User: The target is a DUF2634 domain-containing protein from Eubacteriales.

Target sequence: TQQYEYPIYSFYYGVDWRDLIGQDEEYVRAEMKRMIQETLAADDRIEEVENFVFEFLGTVCTCTFDVESIFGVTREAVETDV

Starting antibody Fv: VH: EVKLVESGPELKKPGETVKISCKASGFTSNEGLMNWVKQAPGKGLKWMGWIGISTGKPTYADDFKGRFAFSLETSASTAYLQINNLKNEDTATYFCARNDDTSPGPDYWGQGTTLTVSS VL: DIVMTQAPATLSVTPGDRVSLSCRASQSISRYVYWYQQKSHESPRLLLKYATQLQSGIPSRFSGSGSGSDFTLTINSVEPEDVGMYYCQNTYGSRFTFGGGTKLEIK

A model of the two together, with the target as the first chain:
């Protein structure tokens, strides 16, 4: 399953969410958080990533989180099949 | 200091029930996975499953579906492993192990609880 | 379930030796391998995450390599305190599995 790309989520380009398909919710919570944090930590403009919230609806997981950067704080979302 | 402290050694007879505790302290998040791992005497590590710390949802490895139950007491920051209808093959050391917020795999391990089941 | 096969079962070495411990997965698991050390009568200690990431407090003589299905733990210069069991663990998905372990001992 290919992830949806929003302009404000360009930092997540190339993250392979397919490893999450069919996995236990608790695994998805932990691994998705790690994937997001690792990807964003590679960008030195990002200072903090925190306040992760997960919502599971059918086979879709939506993760929202705060990104603190040199430009301020934004609330971001990633939605993917799981 | 992040720490997992398990309950003391148990000596039981076949058919009895045991409840092993694992008290967590020093964790800054109520998120995570508490894993349980079995190690029979002289044998390797065998993953039994986990319980989600925030959700209380257990997941069991196939070999541990049945007589084994994971639970939480969130007010006491304590996870439990209950084994019903004990068998001689349950003789082992049981570890609790919890991930940190940055990965799903277990980073922090309890000291282990030795269970002996004999007639 | 993904089977993790470790080799050799026992490795007898002299202090100062460079040693390599093998871990093979029954399917590709990318870099989702943890390595643990377990000394006699102790709990496992995490050495490496994700095949290569050395954990805080672990001596730099430990390193890891591999991706896909073949993984290696290397101890560059073995010290007497390194005696013990070494386990790899699959962390690819919701069902973790351990290898059978490699015993490291000093001649």
């Amino acid at each position: 399953t290919q992830q949806y790309e929003y302009p404000i989520y360009s930092f997540y380009y190339g993250v392979d969410w397919r490893d999450l398909i069919g996995q236990d919710e608790e695994y998805v919570r932990a691994e998705m958080k790690r994937m997001i944090q690792e990807t964003l930590a590679a960008d030195d403009r990002i200072e903090e990533v925190e306040n992760f919230v997960f919502e599971f609806l059918g086979t879709v997981c939506t993760c929202t989180f705060d990104v603190e950067s040199i430009f301020g704080v934004t609330r971001e979302a990633v939605e993917t099949d799981v | 200091e992040v720490k997992l402290v398990e309950s003391g050694p148990e000596l039981k007879k076949p058919g009895e029930t045991v409840k092993i505790s694992c008290k967590a302290s020093g964790f800054t998040s109520n998120e995570g996975l508490m894993n349980w791992v079995k190690q029979a005497p002289g044998k390797g590590l065998k993953w039994m499953g986990w319980i989600g710390i925030s959700t209380g949802k257990p997941t069991y490895a196939d070999d541990f579906k049945g007589r084994f139950a994971f639970s939480l007491e969130t007010s006491a920051s304590t996870a439990y492993l209950q084994i019903n209808n004990l068998k001689n093959e349950d003789t082992a050391t049981y570890f609790c192990a919890r991930n940190d917020d940055t990965s799903p795999g277990p980073d922090y391990w309890g000291q282990g609880t030795t269970l002996t089941v004999s007639s | 379930d993904i089977v993790m096969t470790q080799a050799p079962a026992t490795l007898s070495v002299t202090p100062g030796d460079r040693v390599s411990l093998s871990c093979r997965a029954s399917q590709s698991i990318s870099r989702y391998v943890y390595w643990y050390q377990q000394k006699s009568h102790e709990s496992p200690r995490l050495l490496l995450k994700y095949a290569t990431q050395l954990q805080s407090g672990i001596p730099s003589r430990f390193s890891g390599s591999g991706s896909g299905s073949d993984f290696t733990l290397t101890i560059n210069s073995v010290e007497p305190e390194d005696v013990g069991m070494y386990y790899c663990q699959n962390t690819y998905g919701s069902r973790f599995t351990f290898g059978g372990g490699t015993k490291l001992e000093i001649k």

Every structure and binding effect discussed here is computed rather than measured.

With H: and L: marking the antibody's sequentially numbered heavy and light chains, and target residues unprefixed, what does L:Gly93His/L:Ser94Gln do?

Reply: It is predicted to be harmless, with no real gain. In CDR-L3, H:-independent contacts shift toward the target's loop: L:His93 hydrogen-bonds to Gln23, replacing the glycine's backbone bond to Tyr27. L:Gln94 keeps a backbone bond to Gln23 but loses the serine's hold on Asp24, while CDR-H2 gains backbone bonds to Glu26. These changes may cancel, and the start remains the running best.

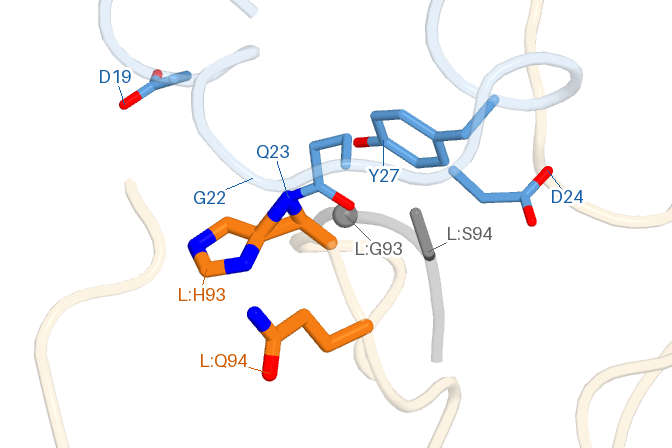
L:Gly93His/L:Ser94Gln near Gln23, Asp24 and Tyr27, with old side chains gray, new ones orange and target residues blue. Here and below, any dashes link polar atoms that lie close in one sampled model; the text follows the consensus of the predictions, so the two can differ.

User: What about H:Gly52Pro/L:Tyr92Phe?

Reply: This pair is predicted to be harmful, and no reliable binding pose emerges. Phenylalanine lacks the hydroxyl that lets L:Tyr92 bond to Asp19, and proline could distort CDR-H2 where H:Gly52 grazes Glu26. Either might be responsible.

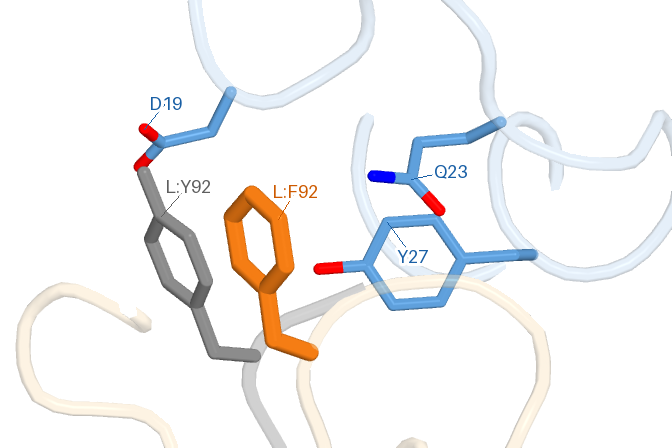
L:Tyr92Phe beside Asp19, Gln23 and Tyr27.

User: And H:Leu33Tyr/H:Trp50Asn/L:Gly93Leu?

Reply: The prediction is harmful, with the placement uncertain. In the running best, H:Leu33 rests against Glu26, H:Trp50 covers Asp24 and Tyr27, and L:Gly93 bonds to Tyr27 through its backbone. Enlarging two residues while removing a broad ring plausibly spoils that fit.

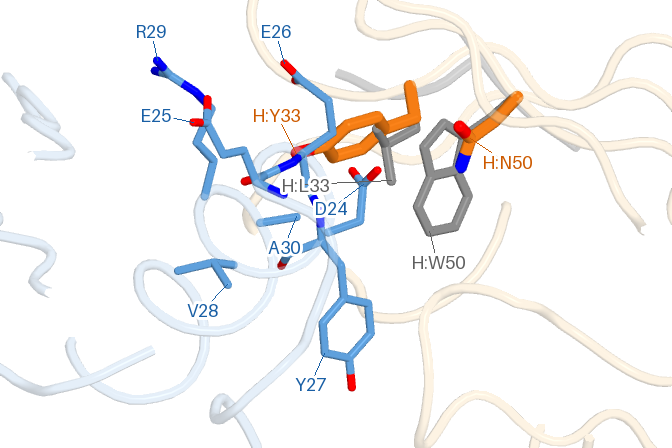
H:Leu33Tyr/H:Trp50Asn laid onto the earlier pose, near Asp24, Glu26 and Tyr27.

User: How does H:Gly52Ala/H:Pro104Phe/L:Gly93Arg fare?

Reply: It is predicted to be harmful. H:Pro104, in CDR-H3, sits against Tyr27, Ala30 and Glu31 on the target's helix, where phenylalanine may be too large. Both glycines also acquire side chains. With no dependable pose, crowding is only a guess.

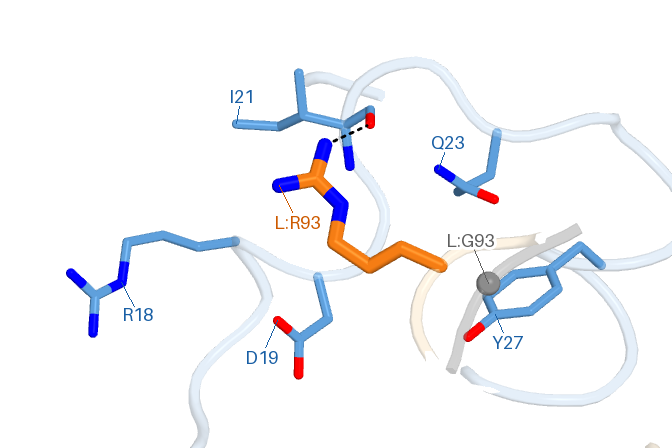
L:Gly93Arg near Asp19, Gln23 and Tyr27.

User: What happens with H:Leu33Gln/H:Thr102Pro?

Reply: These substitutions are predicted to be harmful and leave the binding mode unresolved. Glutamine makes the leucine's contact with Glu26 more polar. H:Thr102 only brushes Arg34 and Gln37, so any cost from proline may come through loop shape.

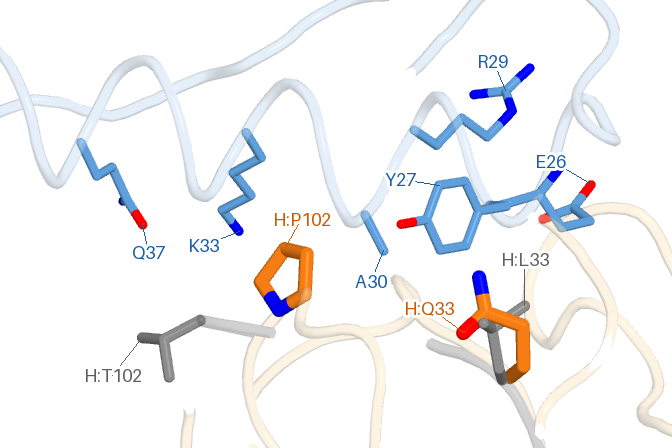
H:Leu33Gln/H:Thr102Pro laid onto the earlier pose, near Glu26, Lys33 and Gln37.

User: And L:Thr91Asn/L:Ser94Arg?

Reply: Here the change is predicted to be harmless, though no improvement. L:Asn91 preserves the threonine's backbone bond to Tyr27, which needs no particular side chain. L:Arg94 still bonds to Gln23 but trades Asp24 for Gly22. Bonds to Glu26 appear as L:Gly93 lets go of Tyr27, so the running best stands.

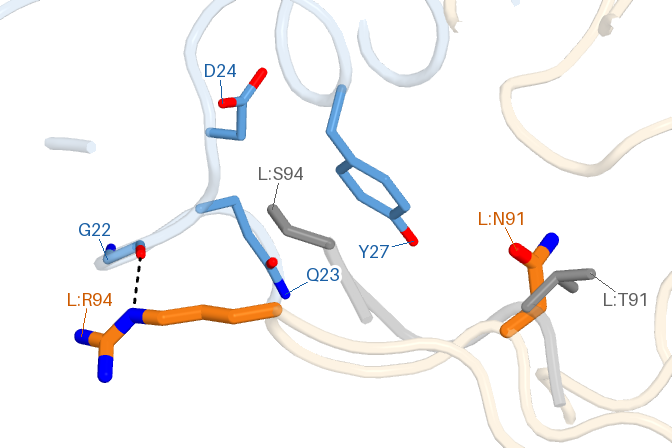
L:Thr91Asn/L:Ser94Arg near Gly22, Gln23, Asp24 and Tyr27.

User: What does H:Leu33Asp/L:Thr91Ile do?

Reply: It is predicted to be harmful, and the antibody cannot be placed with confidence. Aspartate brings a negative charge to where leucine touches Glu26, so repulsion is plausible. Isoleucine could also disturb the backbone bond from L:Thr91 to Tyr27.

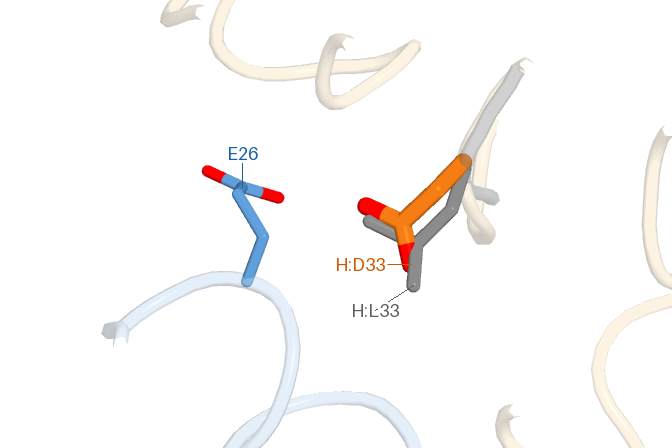
H:Leu33Asp laid onto the earlier pose, beside Glu26.

User: How about H:Pro104Val/L:Tyr92Lys/L:Ser94Asn?

Reply: This trial is predicted to be very helpful and becomes the running best. L:Lys92 replaces tyrosine's hydrogen bond to Asp19 with a salt bridge. L:Asn94 keeps the serine's bonds and adds one to the Asp24 side chain, suiting its amide to this polar loop. Compact H:Val104 fills the proline's place against Tyr27, Ala30 and Glu31, and CDR-H1 gains contacts with Arg29 and Lys33. No single substitution can take the credit.

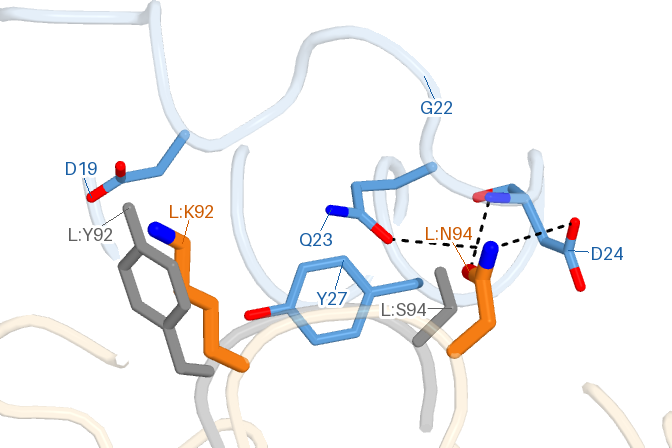
L:Tyr92Lys/L:Ser94Asn near Asp19, Gln23 and Asp24.

User: From there, what about H:Glu31Asp/L:Phe96Asn?

Reply: The pair is predicted to be harmful. H:Glu31 pairs with Arg29 and lies against Lys33 and Phe54, whereas the shorter aspartate engages only Lys33, through a salt bridge. L:Asn96 loses the phenylalanine's contact with Tyr27, and H:Val104 slips off Ala30. Weaker packing around Tyr27 may be the cost.

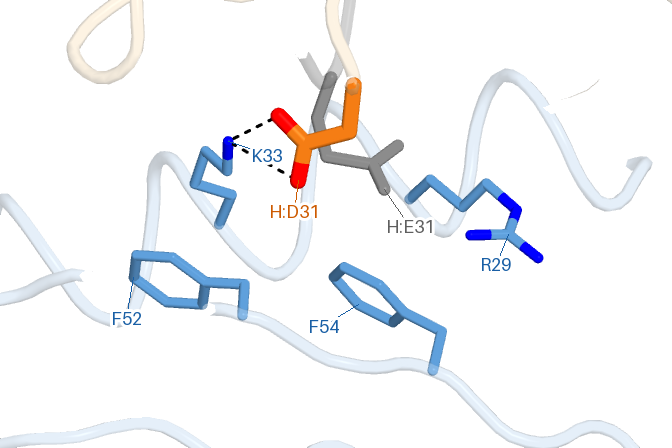
H:Glu31Asp near Arg29, Lys33 and Phe54.

User: And H:Ser29Glu/H:Thr102Gln/H:Val104Tyr?

Reply: These are predicted to be very harmful. The antibody shifts to a different pose, and H:Glu29 has nothing to replace the serine's bond to Lys33. H:Tyr104 meets Asn51, Val53 and Arg75 instead of the helix, while H:Gln102 grazes Arg75. As with phenylalanine, a large ring at H:104 may not fit the original site.

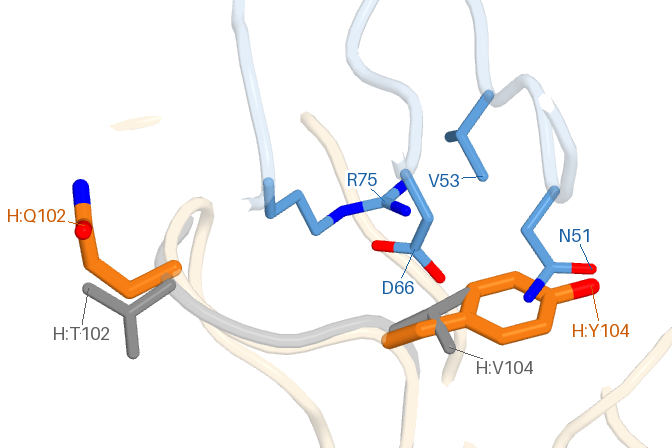
H:Thr102Gln/H:Val104Tyr near Asn51, Val53 and Arg75, with the old binder laid onto the new pose.

User: What does H:Leu33Arg/H:Trp50Gly do?

Reply: It is predicted to be strongly harmful, yielding no trustworthy pose. H:Leu33 touches Glu26 and Ala30, and H:Trp50 leans on Tyr27. Arginine might seem to suit Glu26, but the pair removes nonpolar surface and probably leaves a cavity.

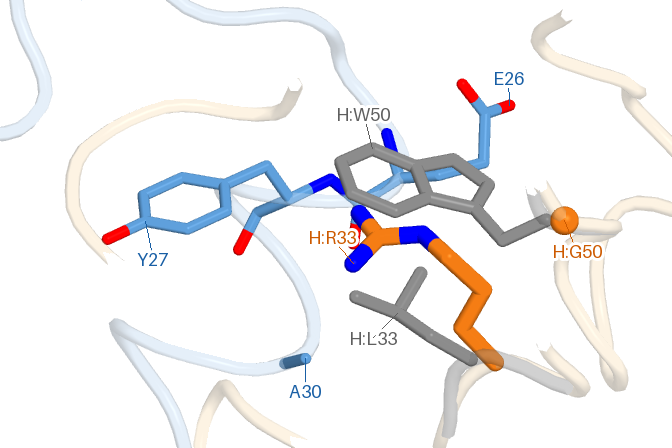
H:Leu33Arg/H:Trp50Gly laid onto the earlier pose, near Glu26, Tyr27 and Ala30.

User: And H:Gly52Arg/H:Thr55Trp/L:Asn94Ser?

Reply: A strongly harmful effect is predicted, with no settled pose. Two bulky residues enter CDR-H2 beside Glu26, removing the H:Thr55 hydroxyl that can bond to it. L:94 returns to a serine that the starting design accommodates, so crowding in CDR-H2 seems the likelier cause.

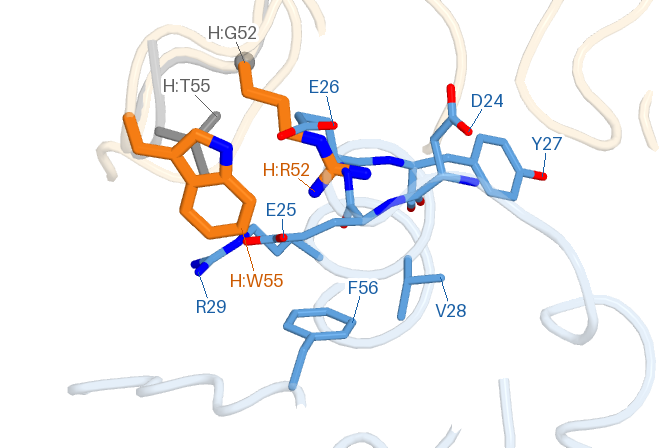
H:Gly52Arg/H:Thr55Trp laid onto the earlier pose, near Glu25, Glu26 and Arg29.

User: How does H:Thr59Met/L:Tyr32His/L:Phe96Leu fare?

Reply: It is predicted to be very harmful, and the modelled complex is unreliable. Methionine cannot reproduce the threonine's bond to Asp24. Histidine may fall short of Glu31, which L:Tyr32 bonds to, and leucine offers Tyr27 no aromatic ring. Their separate effects are unknown.

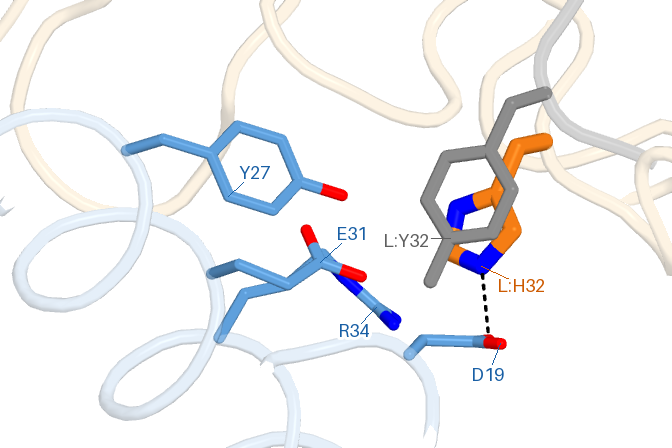
L:Tyr32His near Asp19, Tyr27, Glu31 and Arg34.

User: What about H:Glu31Asp/H:Asp100Gly/H:Asp101Tyr?

Reply: This combination is predicted to be helpful and is the new running best. H:Tyr101 gives up the aspartate's salt bridge to Lys33, keeps touching Gln37 and reaches Phe52, a natural partner for its ring. H:Asp31 leaves Phe54 but pairs with both Arg29 and Lys33, despite lying near Glu26. Neither residue at H:100 steadily contacts the target, and new heavy-chain backbone bonds reach Glu26. H:Glu31Asp thus appears in both a harmful and a helpful trial, so its own contribution is unclear.

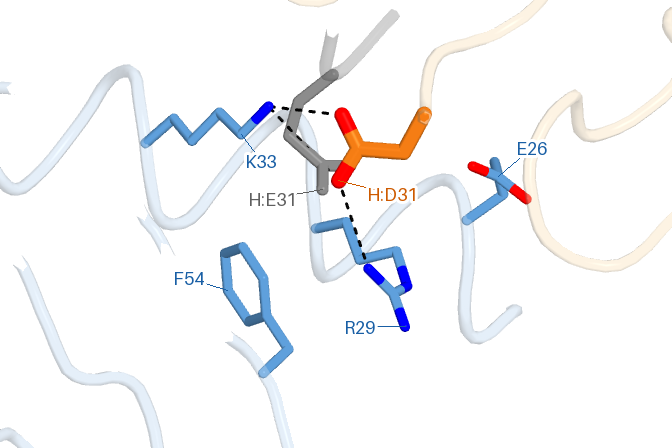
H:Glu31Asp near Glu26, Arg29, Lys33 and Phe54.

User: And H:Gly32His/H:Gly52Asn/H:Thr55Gln on that design?

Reply: Together they are predicted to be very harmful. H:Asn52 gains a bond to Asp24, but H:His32 and H:Gln55 lose their predecessors' bonds to Glu26, as do the backbones of H:Ile53 and H:Ser54. Small residues seem to let these loops close around that glutamate.

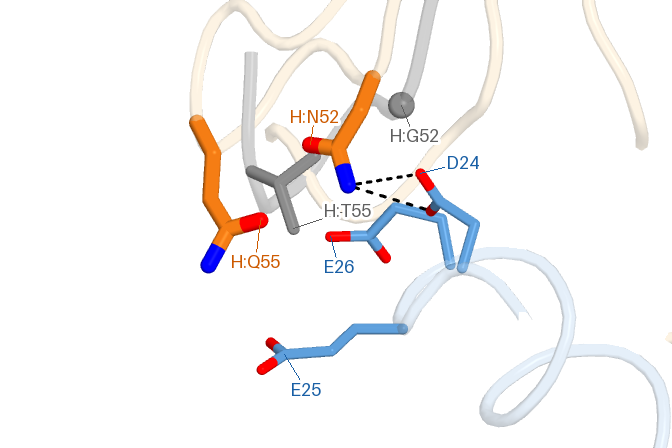
H:Gly32His/H:Gly52Asn/H:Thr55Gln is shown at positions H:52 and H:55, near Asp24, Glu25 and Glu26.

User: What happens with H:Leu33Arg/H:Gly52Pro/H:Ser54Lys?

Reply: The result is predicted to be strongly harmful. H:Arg33 forms a salt bridge with Asp24 but loses the leucine's contact with Tyr27. H:Lys54 drops the serine's bonds to Glu26 and Arg29 and puts a positive charge beside Arg29. H:Pro52 still only skims Glu26, and H:Ile53 loses its bond there. The new salt bridge apparently cannot compensate.

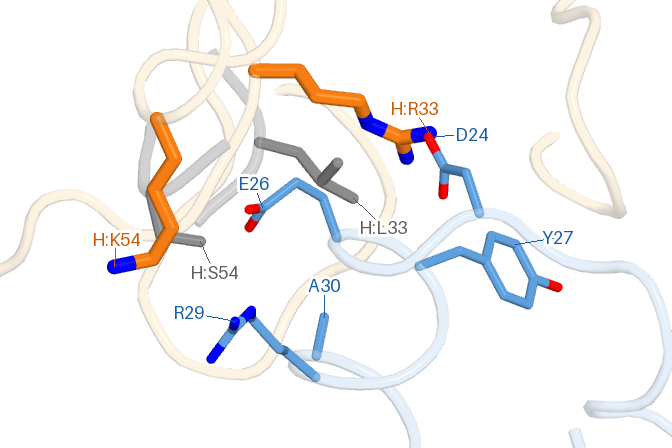
H:Leu33Arg/H:Ser54Lys near Asp24, Glu26, Tyr27 and Arg29.

User: And H:Leu33Ala/H:Tyr101Asp/L:Thr91Glu?

Reply: This is predicted to be very harmful, with no convincing pose. Alanine offers less surface to Glu26 and Tyr27, aspartate removes the ring against Phe52, and glutamate brings a charge to where L:Thr91 bonds to Tyr27. Any of these could contribute.

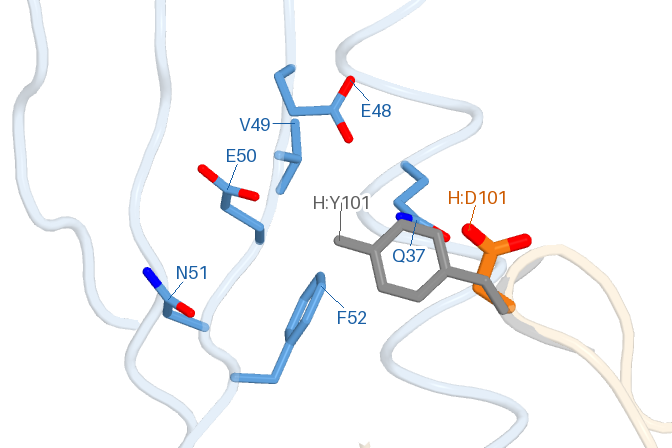
H:Tyr101Asp laid onto the earlier pose, near Gln37, Val49 and Phe52.

User: What does H:Ser54Tyr/H:Ser103Thr do?

Reply: It is predicted to be helpful and becomes the running best. H:Tyr54 keeps the backbone bond to Glu26 and trades the serine's side-chain bonds for packing on Arg29, whose flat charged group suits an aromatic ring. H:Thr103, like serine, hardly meets Ala30, but neighbouring H:Val104 gains contact with Glu31 and Arg34. Either substitution could be responsible.

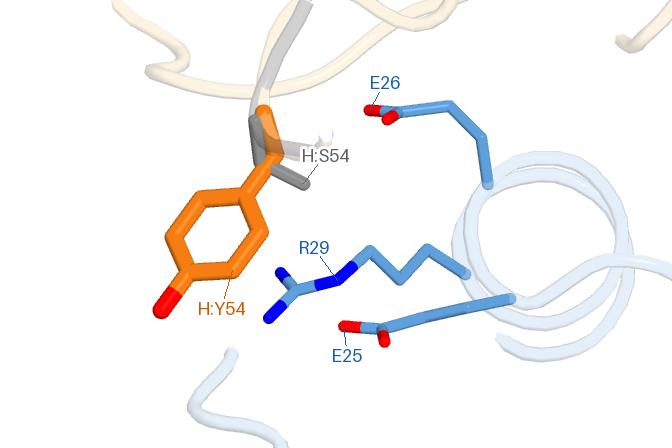
H:Ser54Tyr near Glu25, Glu26 and Arg29.

User: Which design is best overall, and what does this target want?

Reply: The best carries H:Glu31Asp/H:Ser54Tyr/H:Asp100Gly/H:Asp101Tyr/H:Ser103Thr/H:Pro104Val/L:Tyr92Lys/L:Ser94Asn. It is predicted to bind far better than the start, with a confidently modelled interface.

Its sequence: VH: EVKLVESGPELKKPGETVKISCKASGFTSNDGLMNWVKQAPGKGLKWMGWIGIYTGKPTYADDFKGRFAFSLETSASTAYLQINNLKNEDTATYFCARNGYTTVGPDYWGQGTTLTVSS VL: DIVMTQAPATLSVTPGDRVSLSCRASQSISRYVYWYQQKSHESPRLLLKYATQLQSGIPSRFSGSGSGSDFTLTINSVEPEDVGMYYCQNTKGNRFTFGGGTKLEIK

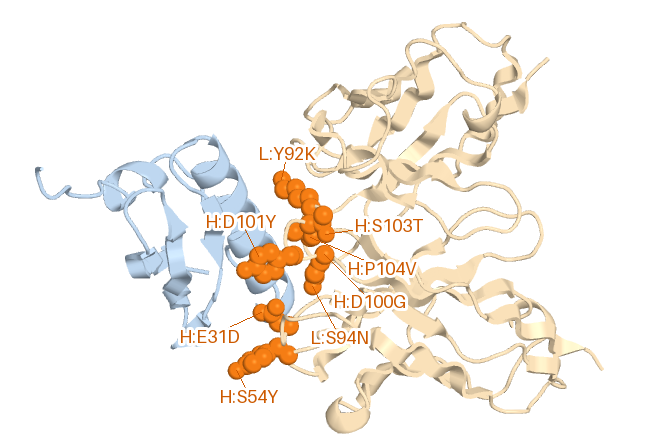
The whole final complex, with the target pale blue, the binder pale orange and side chains that differ from the start as orange spheres.

The predictions favor a close grip on the helical stretch from Glu26 to Arg34, though every trial combines substitutions, so individual preferences are inferences. Glu26 takes backbone bonds from H:32 and H:53 through H:55, apparently helped by glycines at H:32 and H:52 and threonine at H:55. H:Leu33 and H:Trp50 pack alongside, and every trial replacing either, or H:Gly52, is predicted to be harmful.

Around Tyr27, the predictions favor compact valine at H:104, phenylalanine at L:96 and backbone bonds from L:91 and L:93. An acidic H:31 suits Arg29 and Lys33, while tyrosines fit H:54 against Arg29, H:101 against Phe52 and L:32 against Asp19 and Glu31. L:Lys92 and L:Asn94 arrive with the largest predicted gain, although their contacts do not persist in the final model and L:94 tolerates several polar residues.

The things to avoid are bulk at H:52, H:55 or H:104, charge at H:33, a positive side chain facing Arg29, and loss of packing around Tyr27.